Notes on an Antibody Fv Against a DUF222 Domain-Containing Protein

The target is a DUF222 domain-containing protein from Mycobacterium marseillense, and the binder is an antibody Fv, a paired heavy-chain and light-chain variable domain. The site poses a problem of mixed charge. Acidic and basic side chains lie close together, so a charged group that pairs with one neighbour may crowd another of its own sign. Beside them is a patch of helix with an aromatic ring, an aliphatic side chain and glycines, which calls for shape and nonpolar contact instead. Every structure and every effect on binding described here was computed; nothing was measured at the bench.

Target sequence: MSTTAQKPEPIGVDDDLGQLDEQVAALKALARLDDVPEGRAYDFGIRWGAALAGRFRRLVHYSCLGVLGEADGRRFQSLCDDLRSVSELIERFDLARPRFTDTPSHPTLR

Starting design, heavy chain then light chain: VH: EVQLQESGPSLVKPSQTLSLTCSVTGDFVHYRRSSWIRKFPGNKLEYMGYIGIDGSTYYHPSLKSRISITRDTSKNQYYLQLNSVTTEDTATYYCARHRKGYWGQGTSVTVSS VL: DIVLTQSPATLSVTPGDSVSLSCRASQSVGSLLHWYQQKSHESPRLLIKYATESVSGIPSRFSGSGSGTDFTLSINSVETEDFGMYFCQQSQQEIYTFGGGTKLEIK

In silico complex, binder last:
């Protein structure tokens, strides 16, 4: 139990986790198609990037602060594992790469 | 048929800014990552950076203070700007979507007084 | 940065020979390793993507194998048009790097 009153209360965690799970499932479904039209791949890429920049970034922040409950924390770790498992698909579709840490930008890049 | 074509100066003086344009035909510039790659004398290839479909950019760390990659979707072009060039920036510059097999012909740029 | 070491630096062969070119990564890149050919005065040409996947329009005599840190490009029955430079490139990390290249030349 945290004794600090300054940590933010997480908001929208269940919805964020659900939407990100749907994006991973949609990526896997897209990857099973024989031929993906360029416009469809582009549209998916925009939705994927937005989900990472907003929803996933927020979840990473909550995780770093230690404010996720036990159940939500397990779901978050499962989501991170899923995201790692599709890393080759992320590269194949030129998708934004997930950032698993809340570390601020530094002069050194990965 | 997808084509990429570089344009810009072939000679730039030290300390100036190198500006190159890549014109894309047969595909939308923003539908995939759009890259700049250069080849130095001696056949060394360097991946300089890209602009992604969402407009975000990645730059090689050694260039990060001097490089800018931008695009204009209305002209279907993307651009390289490299500031404060030295003779070590002399190279052939390619615009590319290299894992899709699309490369420009390359443009030779010499940095010399 | 992931360093890609290609060997040999130069490979001299007679047309009709079969050859293998090596690319070794300083740390695992999984299957995110790609092969390019570059002839004099030409742009690089993608031969093999994702370590083993064929590319449309590339002759079937080109094939790739390996994963992790140890990769091979194989050319069955080299033709005179195959002479030139060969580069590997990794996309596992955002700092994309190329190998130093192997020159394939006529013996």
């Amino acid at each position: 139990m945290s004794t600090t009153a300054q940590k933010p209360e997480p908001i929208g965690v269940d919805d964020d986790l659900g939407q990100l799970d749907e994006q991973v499932a949609a990526l896997k479904a897209l990857a099973r198609l024989d031929d993906v039209p360029e416009g469809r791949a582009y549209d998916f890429g925009i939705r994927w990037g937005a989900a990472l920049a907003g929803r996933f970034r927020r979840l990473v922040h909550y995780s770093c602060l230690g404010v996720l409950g036990e159940a939500d924390g397990r779901r978050f770790q499962s989501l991170c594992d899923d995201l790692r498992s599709v890393s080759e698909l992320i590269e194949r579709f030129d998708l934004a790469r997930p950032r698993f840490t809340d570390t601020p930008s530094h002069p050194t890049l990965r | 048929e997808v084509q990429l074509q570089e344009s810009g100066p072939s000679l730039v003086k030290p300390s100036q800014t190198l500006s190159l344009t890549c014109s894309v035909t047969g595909d939308f510039v923003h539908y995939r990552r759009s890259s700049w790659i250069r080849k130095f004398p001696g056949n060394k290839l360097e991946y300089m950076g890209y602009i992604g479909i969402d407009g975000s950019t990645y730059y090689h760390p050694s260039l990060k203070s001097r490089i800018s990659i931008t695009r204009d979707t209305s002209k279907n072009q993307y651009y390289l700007q490299l500031n404060s060039v030295t003779t070590e920036d002399t190279a052939t510059y390619y615009c590319a979507r290299h894992r899709k097999g699309y490369w420009g012909q390359g443009t030779s740029v010499t940095v010399s007084s | 940065d992931i360093v890609l070491t290609q060997s040999p630096a130069t490979l001299s062969v007679t047309p009709g020979d079969s050859v293998s070119l090596s690319c070794r990564a300083s740390q695992s890149v999984g299957s995110l390793l790609h092969w390019y050919q570059q002839k004099s005065h030409e742009s690089p040409r993608l031969l093999i993507k994702y370590a083993t996947e064929s590319v449309s329009g590339i002759p079937s005599r080109f094939s790739g194998s390996g994963s992790g840190t140890d990769f091979t490009l194989s050319i069955n029955s080299v033709e005179t048009e195959d002479f030139g430079m060969y580069f590997c490139q990794q996309s596992q990390q955002e700092i994309y790097t190329f190998g130093g290249g192997t020159k394939l030349e006529i013996k």

Residues are numbered sequentially along each chain. On the target, the acidic groups are Glu38, Glu88, Glu91 and Asp94, the basic ones Arg92, Arg97 and Arg99, and the less polar patch runs through Tyr42, Gly45, Ile46 and Gly49. In the starting model, the heavy chain covers Glu38, Tyr42 and Asp94, while the light chain covers Glu88, Arg92, Arg97 and Arg99. Both chains reach Glu91. This design is the first parent.

1. The first candidate carries leucine in place of heavy-chain Arg33 (CDR-H1) and threonine in place of heavy-chain Ile53 (CDR-H2). Together they are predicted to impair binding, and the parent stays. Arg33 forms salt bridges with target Glu91 and Asp94, and Ile53 rests against Tyr42. The new model places neither replacement reliably. Leucine cannot pair with acids, which may be part of the loss, but the two mutations are not separated.

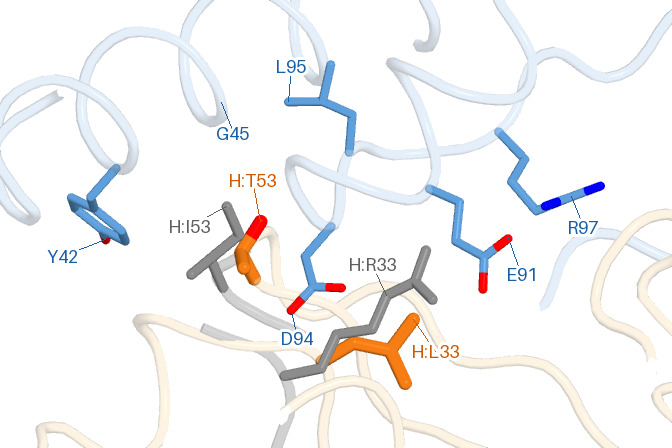
Heavy-chain Leu33 and Thr53 (orange) over the old Arg33 and Ile53 (gray), with target Tyr42, Gly45, Glu91, Asp94, Leu95 and Arg97 in blue. The close-ups each come from a single predicted structure, whose polar contacts are dashed; the text counts only contacts that most of the models share.

2. Here the single mutation is arginine in place of light-chain Glu53, in CDR-L2. It is predicted to impair binding, so the parent is unchanged. Glu53 makes a salt bridge with target Arg92, although it also lies near the like-charged Glu88. Arginine reverses the sign and would probably repel Arg92; the model gives it no dependable position.

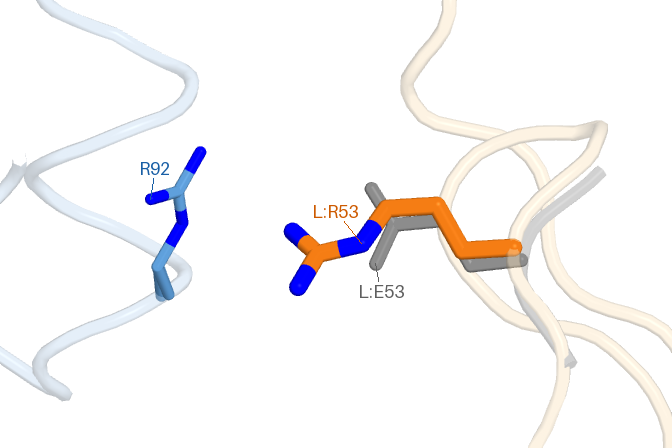
Light-chain Arg53 in place of Glu53, with target Arg92.

3. This candidate has phenylalanine in place of heavy-chain Tyr59 (CDR-H2) and tyrosine in place of light-chain Leu32 (CDR-L1). Binding is predicted to be impaired, and the parent is kept. Tyr59 has no lasting contact with the target, whereas Leu32 lies against Glu88 and Glu91. Tyrosine is bulkier and may fit poorly there, but the interface is not modelled confidently enough to show it.

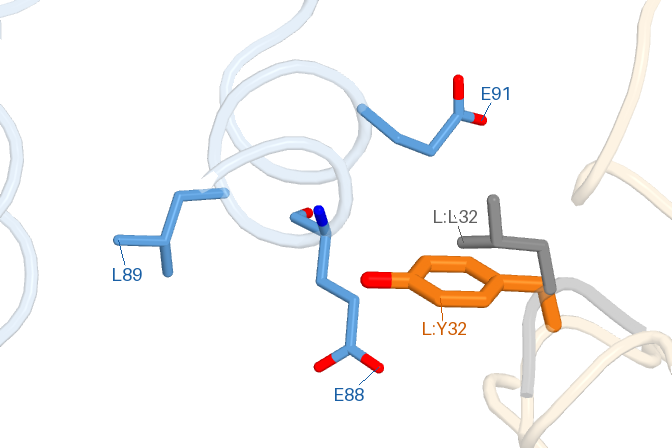
Light-chain Tyr32 in place of Leu32, with target Glu88, Leu89 and Glu91.

4. Arginine replaces heavy-chain Asp54 (CDR-H2), and glycine replaces light-chain Ser31 (CDR-L1). Predicted binding is about the same, which is not enough to displace the parent. The modelled pose is a different one. Asp54 had only a glancing contact with Ile46; Arg54 now contacts target Arg32 and Asp34, hydrogen bonding to the backbone of Arg32. Gly31 has no side chain to keep the serine's hydrogen bond to Glu88. The new contacts may offset that loss.

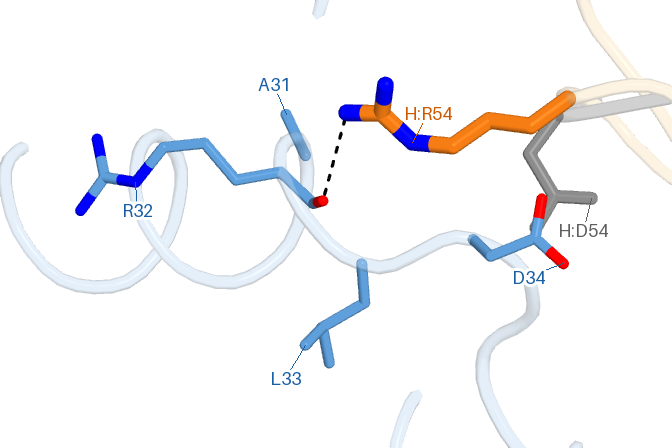
Heavy-chain Arg54 in place of Asp54, the old binder laid onto the new pose, with target Ala31, Arg32, Leu33 and Asp34.

5. Lysine stands in place of heavy-chain Arg33, and tyrosine in place of light-chain Glu94 (CDR-L3). The pair is predicted to leave binding roughly level, and the parent remains. Lys33 keeps the salt bridge with Glu91 and the backbone hydrogen bond to Asp94, but no longer has a salt bridge with Asp94. Tyr94 still lies against Arg97, yet gives up the salt bridge with Arg99. Retaining a positive charge at position 33 may help to limit the damage.

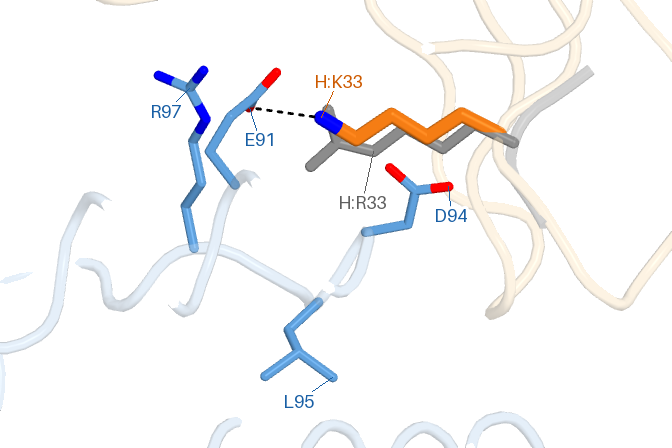
Heavy-chain Lys33 in place of Arg33, with target Glu91, Asp94, Leu95 and Arg97.

6. The mutations are arginine in place of heavy-chain His30 (CDR-H1) and isoleucine in place of light-chain Glu53. They are predicted to impair binding, and the parent holds. His30 sits on the ring of target Tyr42, and Glu53 pairs with Arg92. Neither new side chain is placed with confidence. Isoleucine has no charge to offer Arg92, a likely cost, though the share owed to Arg30 is unknown.

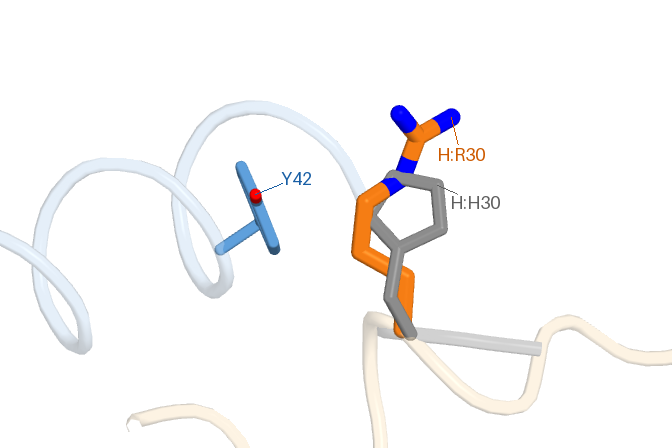
Heavy-chain Arg30 in place of His30, with target Tyr42.

7. Leucine takes the place of heavy-chain Tyr31 (CDR-H1), and asparagine that of light-chain Glu94. Predicted binding is impaired; the parent carries on. Tyr31 lies across Glu38, Gly39 and Tyr42, while Glu94 forms a salt bridge with Arg99. Leucine lacks the aromatic ring and asparagine lacks the charge, so either could contribute, but the model of the new interface is too uncertain to say.

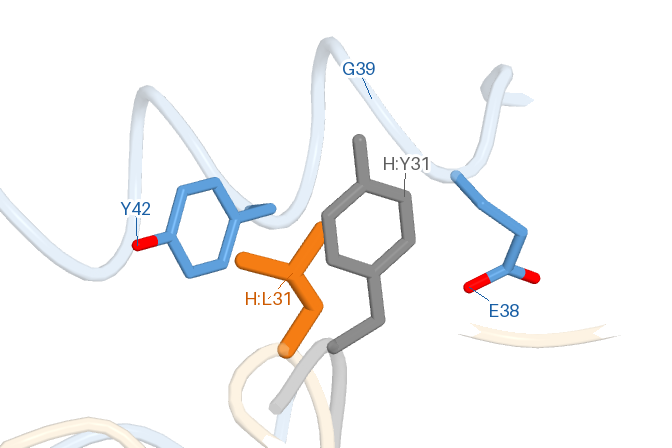
Heavy-chain Leu31 in place of Tyr31, the variant laid onto the earlier design's pose, with target Glu38, Gly39 and Tyr42.

8. Two tyrosines become phenylalanines: heavy-chain Tyr58 (CDR-H2) and light-chain Tyr96 (CDR-L3). Binding is predicted to be essentially unchanged, so the parent is retained. Position 58 has no steady contact before or after. Tyr96 hydrogen bonds to Glu91 and Arg97; Phe96, without the hydroxyl, only grazes them. As the pose shifts, heavy-chain Arg99 gains a salt bridge with target Asp94, which may compensate.

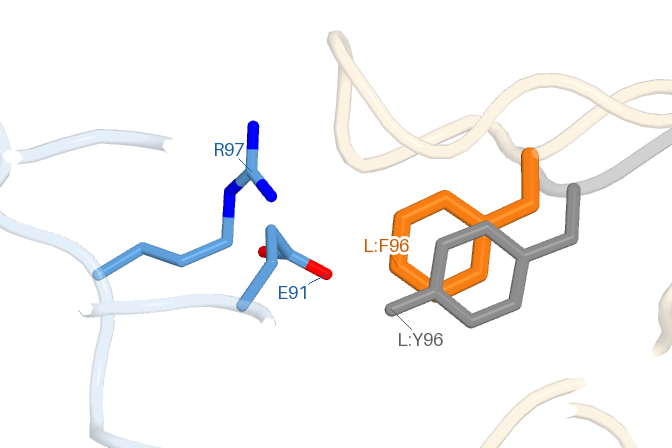
Light-chain Phe96 in place of Tyr96, with target Glu91 and Arg97.

9. In CDR-H2, valine replaces heavy-chain Ile53 and asparagine replaces heavy-chain Asp54. The outcome is predicted to be neutral, and the parent stands. The model adopts a different pose, in which Val53 leaves Tyr42 and makes slight contact with Asp35 and Arg92. Asn54 hydrogen bonds to the backbone of target Leu33 and Asp34. One set of contacts seems to be exchanged for another of similar value.

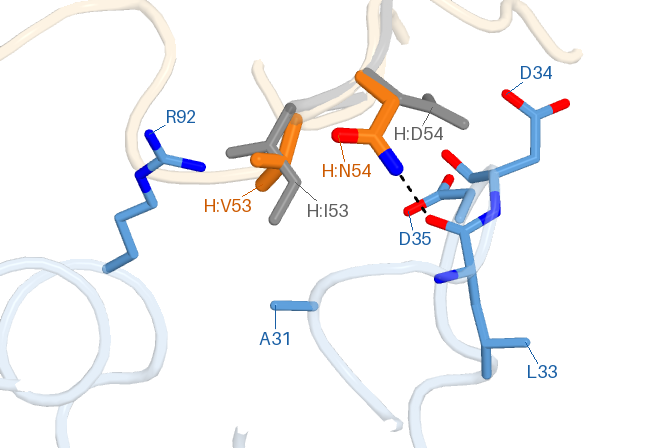
Heavy-chain Val53 and Asn54 in place of Ile53 and Asp54, the old binder laid onto the new pose, with target Ala31, Leu33, Asp34, Asp35 and Arg92.

10. A lone mutation puts tyrosine in place of light-chain Ser91, in CDR-L3. It is predicted to make little difference, and the parent is not replaced. The backbone at position 91 keeps its hydrogen bond to Arg97, a contact that does not depend directly on the side chain. Nearby, Gln92 loses its own backbone bond to Arg97 while Ser31 gains one to Glu88, a plausible balance.

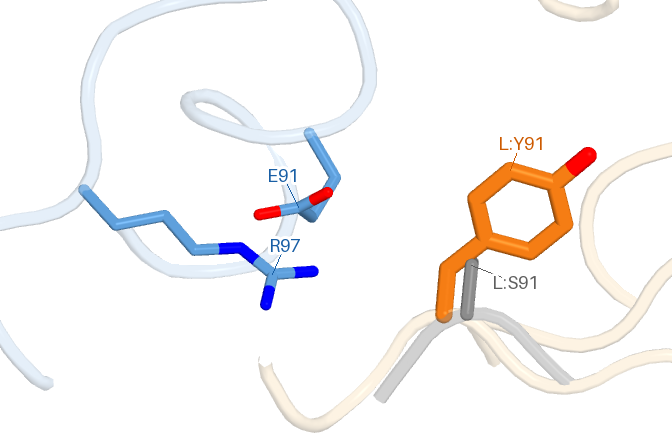
Light-chain Tyr91 in place of Ser91, with target Glu91 and Arg97.

11. Methionine replaces heavy-chain Arg33, this time with no second mutation. Binding is predicted to be impaired, and the parent survives. Arginine's salt bridges with Glu91 and Asp94 are beyond an uncharged, largely nonpolar side chain, which probably explains the loss. Methionine itself is not confidently placed.

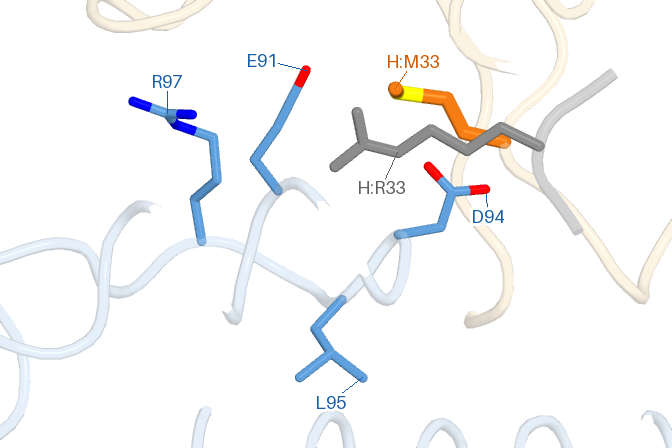
Heavy-chain Met33 in place of Arg33, with target Glu91, Asp94, Leu95 and Arg97.

12. Glutamate is introduced in place of heavy-chain Tyr58, and arginine in place of light-chain Tyr96. This candidate is predicted to improve binding and becomes the new parent. Glu58 has no steady contact here. Arg96 replaces hydrogen bonds with a salt bridge to Glu91, which may outweigh its closeness to the like-charged Arg97. The pose also shifts: Ile53 reaches Ile46, and light-chain Ser91 hydrogen bonds to Glu91. The gain belongs to the pair, since neither mutation is tested alone.

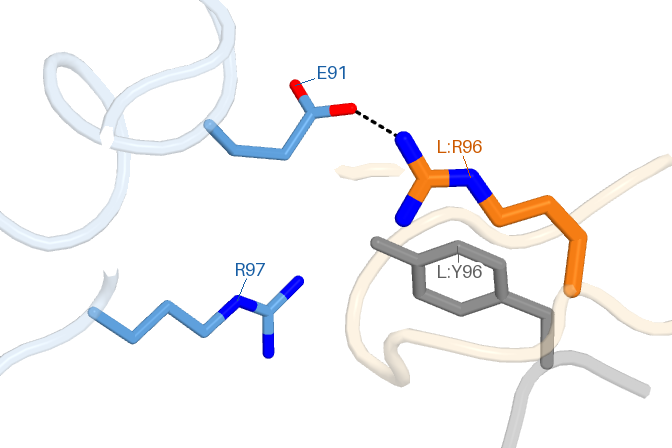
Light-chain Arg96 in place of Tyr96, with target Glu91 and Arg97.

13. On the new parent, asparagine replaces heavy-chain His30 and arginine replaces heavy-chain Tyr31. The two are predicted to impair binding severely, and the parent is kept. Both original residues lie against Tyr42, and Tyr31 also covers Glu38 and Gly39. Losing two aromatic side chains beside an aromatic partner is a reasonable suspect, though the new contacts cannot be modelled with confidence.

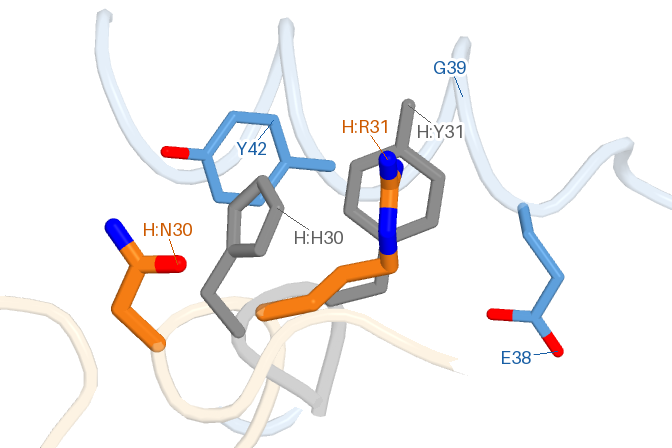
Heavy-chain Asn30 and Arg31 in place of His30 and Tyr31, with target Glu38, Gly39 and Tyr42.

14. Aspartate goes in place of heavy-chain Ser56 (CDR-H2), and tyrosine in place of light-chain Leu32. Predicted binding is strongly impaired, leaving the parent as it was. Ser56 has no steady contact to lose, while Leu32 rests on Glu88 and Glu91. The bulk of tyrosine may again be awkward at position 32, but Asp56 cannot be excluded as a cause.

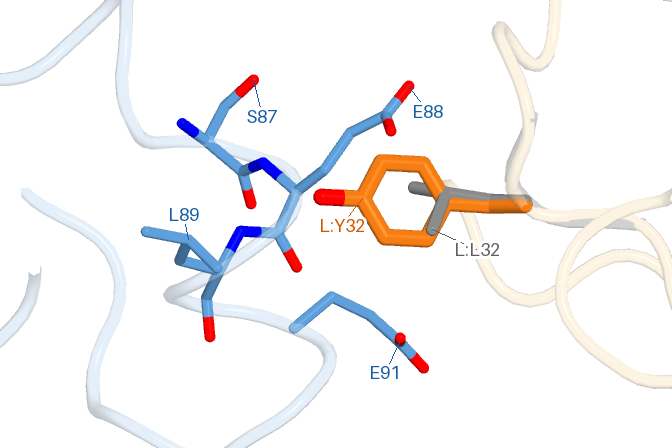
Light-chain Tyr32 in place of Leu32, the variant laid onto the earlier design's pose, with target Ser87, Glu88, Leu89 and Glu91.

15. Threonine alone replaces heavy-chain Arg33. It is predicted to improve binding, and this candidate is the next parent. In the preceding model, Arg33 contacts Asp94 but lies near the like-charged Arg97. Thr33 keeps the backbone hydrogen bond to Asp94 and adds one from its side chain. Heavy-chain His98 also gains a hydrogen bond to Asp94, while light-chain Glu94 loses a salt bridge with Arg97. A small polar group probably suits Asp94 without crowding Arg97.

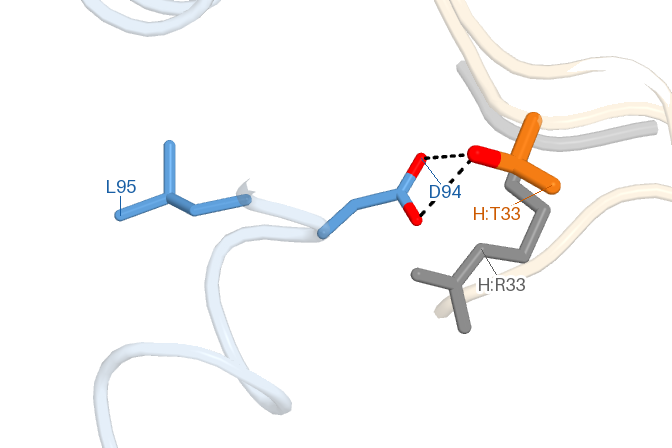
Heavy-chain Thr33 in place of Arg33, with target Asp94 and Leu95.

16. Asparagine replaces heavy-chain Asp54, and arginine replaces light-chain Ser31. The combination is predicted to impair binding badly, so the parent stays. Asn54 merely brushes Ile46. Arg31 exchanges serine's hydrogen bonds for a salt bridge with Glu88, but it also sits near Arg92, and that repulsion may count against it. The contacts alone do not account for so large a drop.

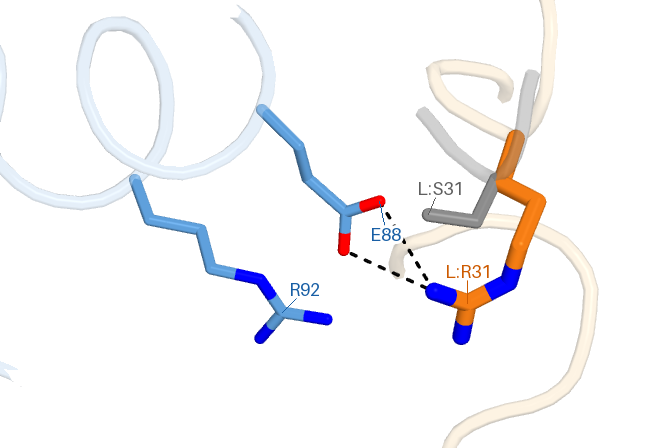
Light-chain Arg31 in place of Ser31, with target Glu88 and Arg92.

17. In CDR-H1, serine replaces heavy-chain Asp27 and arginine replaces heavy-chain Tyr31. Binding is predicted to be impaired, and the parent persists. Ser27 looks favorable by itself, turning a like-charge approach to Glu38 into a hydrogen bond. Arg31 still lies on Glu38 and Tyr42 but no longer on Gly39. Heavy-chain Arg32 loses its salt bridge with Glu38, and His98 its bond to Asp94; these losses may outweigh the gain.

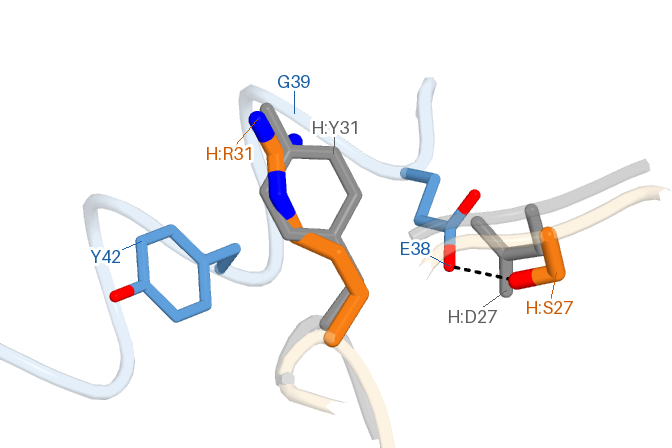
Heavy-chain Ser27 and Arg31 in place of Asp27 and Tyr31, with target Glu38, Gly39 and Tyr42.

18. Asparagine replaces heavy-chain Asp54 and glutamate replaces heavy-chain Ser56, both in CDR-H2. The pair is predicted to improve binding, and the candidate becomes the parent. Asp54 had no steady contact; Asn54 hydrogen bonds to the backbone of Ile46 and lies against Ile46 and Gly49. Glu56 makes only faint contact with Ala96. The asparagine contacts offer the clearer explanation, but the benefit cannot be assigned to one mutation.

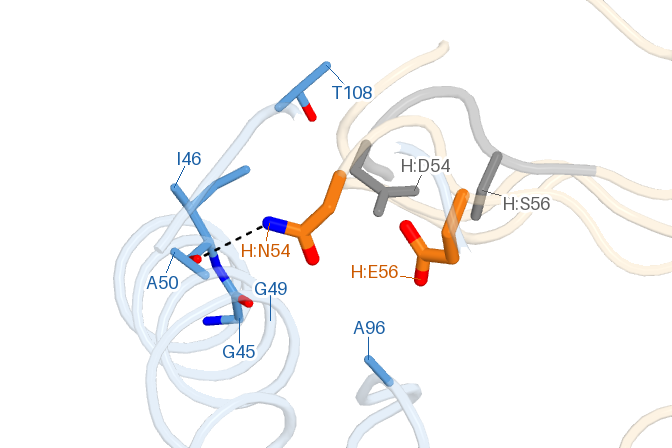
Heavy-chain Asn54 and Glu56 in place of Asp54 and Ser56, with target Gly45, Ile46, Gly49, Ala50, Ala96 and Thr108.

This last parent is the best design overall. It has heavy-chain Thr33, Asn54, Glu56 and Glu58 and light-chain Arg96, and its predicted binding is far better than that of the starting design. Confidence in the modelled interface is moderate.

Final design, heavy chain then light chain: VH: EVQLQESGPSLVKPSQTLSLTCSVTGDFVHYRTSSWIRKFPGNKLEYMGYIGINGETEYHPSLKSRISITRDTSKNQYYLQLNSVTTEDTATYYCARHRKGYWGQGTSVTVSS VL: DIVLTQSPATLSVTPGDSVSLSCRASQSVGSLLHWYQQKSHESPRLLIKYATESVSGIPSRFSGSGSGTDFTLSINSVETEDFGMYFCQQSQQEIRTFGGGTKLEIK

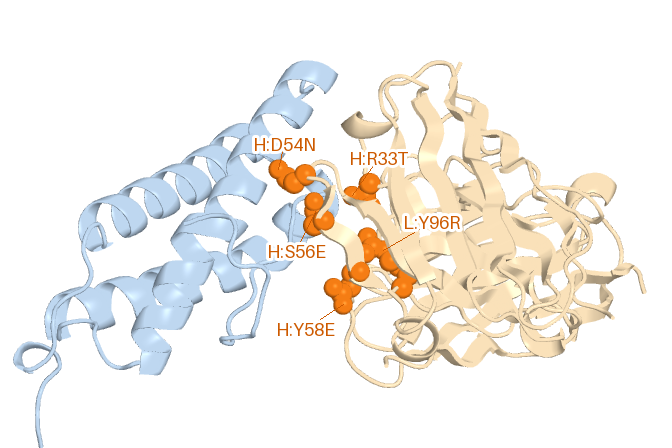
The whole final complex, with the target pale blue, the binder pale orange, and the side chains that differ from the start shown as orange spheres.

What this target wants, as far as the predictions go, is local matching of charge and shape. Around Tyr42, they favor keeping heavy-chain His30 and Tyr31: every candidate that changed either one fell behind, though always alongside another mutation. Next to that, Ile53 supplies nonpolar contact to Tyr42, Gly45 and Ile46, and Asn54 adds a polar contact to the backbone of Ile46.

At heavy-chain position 33, facing Asp94, the predictions favor a small polar residue. Threonine improves on arginine once light-chain Arg96 is present; lysine, tested with a second mutation, roughly holds level; leucine, also paired, and methionine, alone, do worse. On the light chain, Arg96 is favored as a partner for Glu91, with the reservation that it arrived together with heavy-chain Glu58, which pairs with target Arg99 in the final model. Glu53 should stay acidic to meet Arg92, and Leu32 should stay leucine, since tyrosine accompanied a loss both times. Ser31 is best left alone: arginine there came with a large loss, though not in isolation.

The main things to avoid are a reversed charge opposite Arg92, a purely nonpolar side chain facing Asp94, and the loss of the aromatic residues beside Tyr42.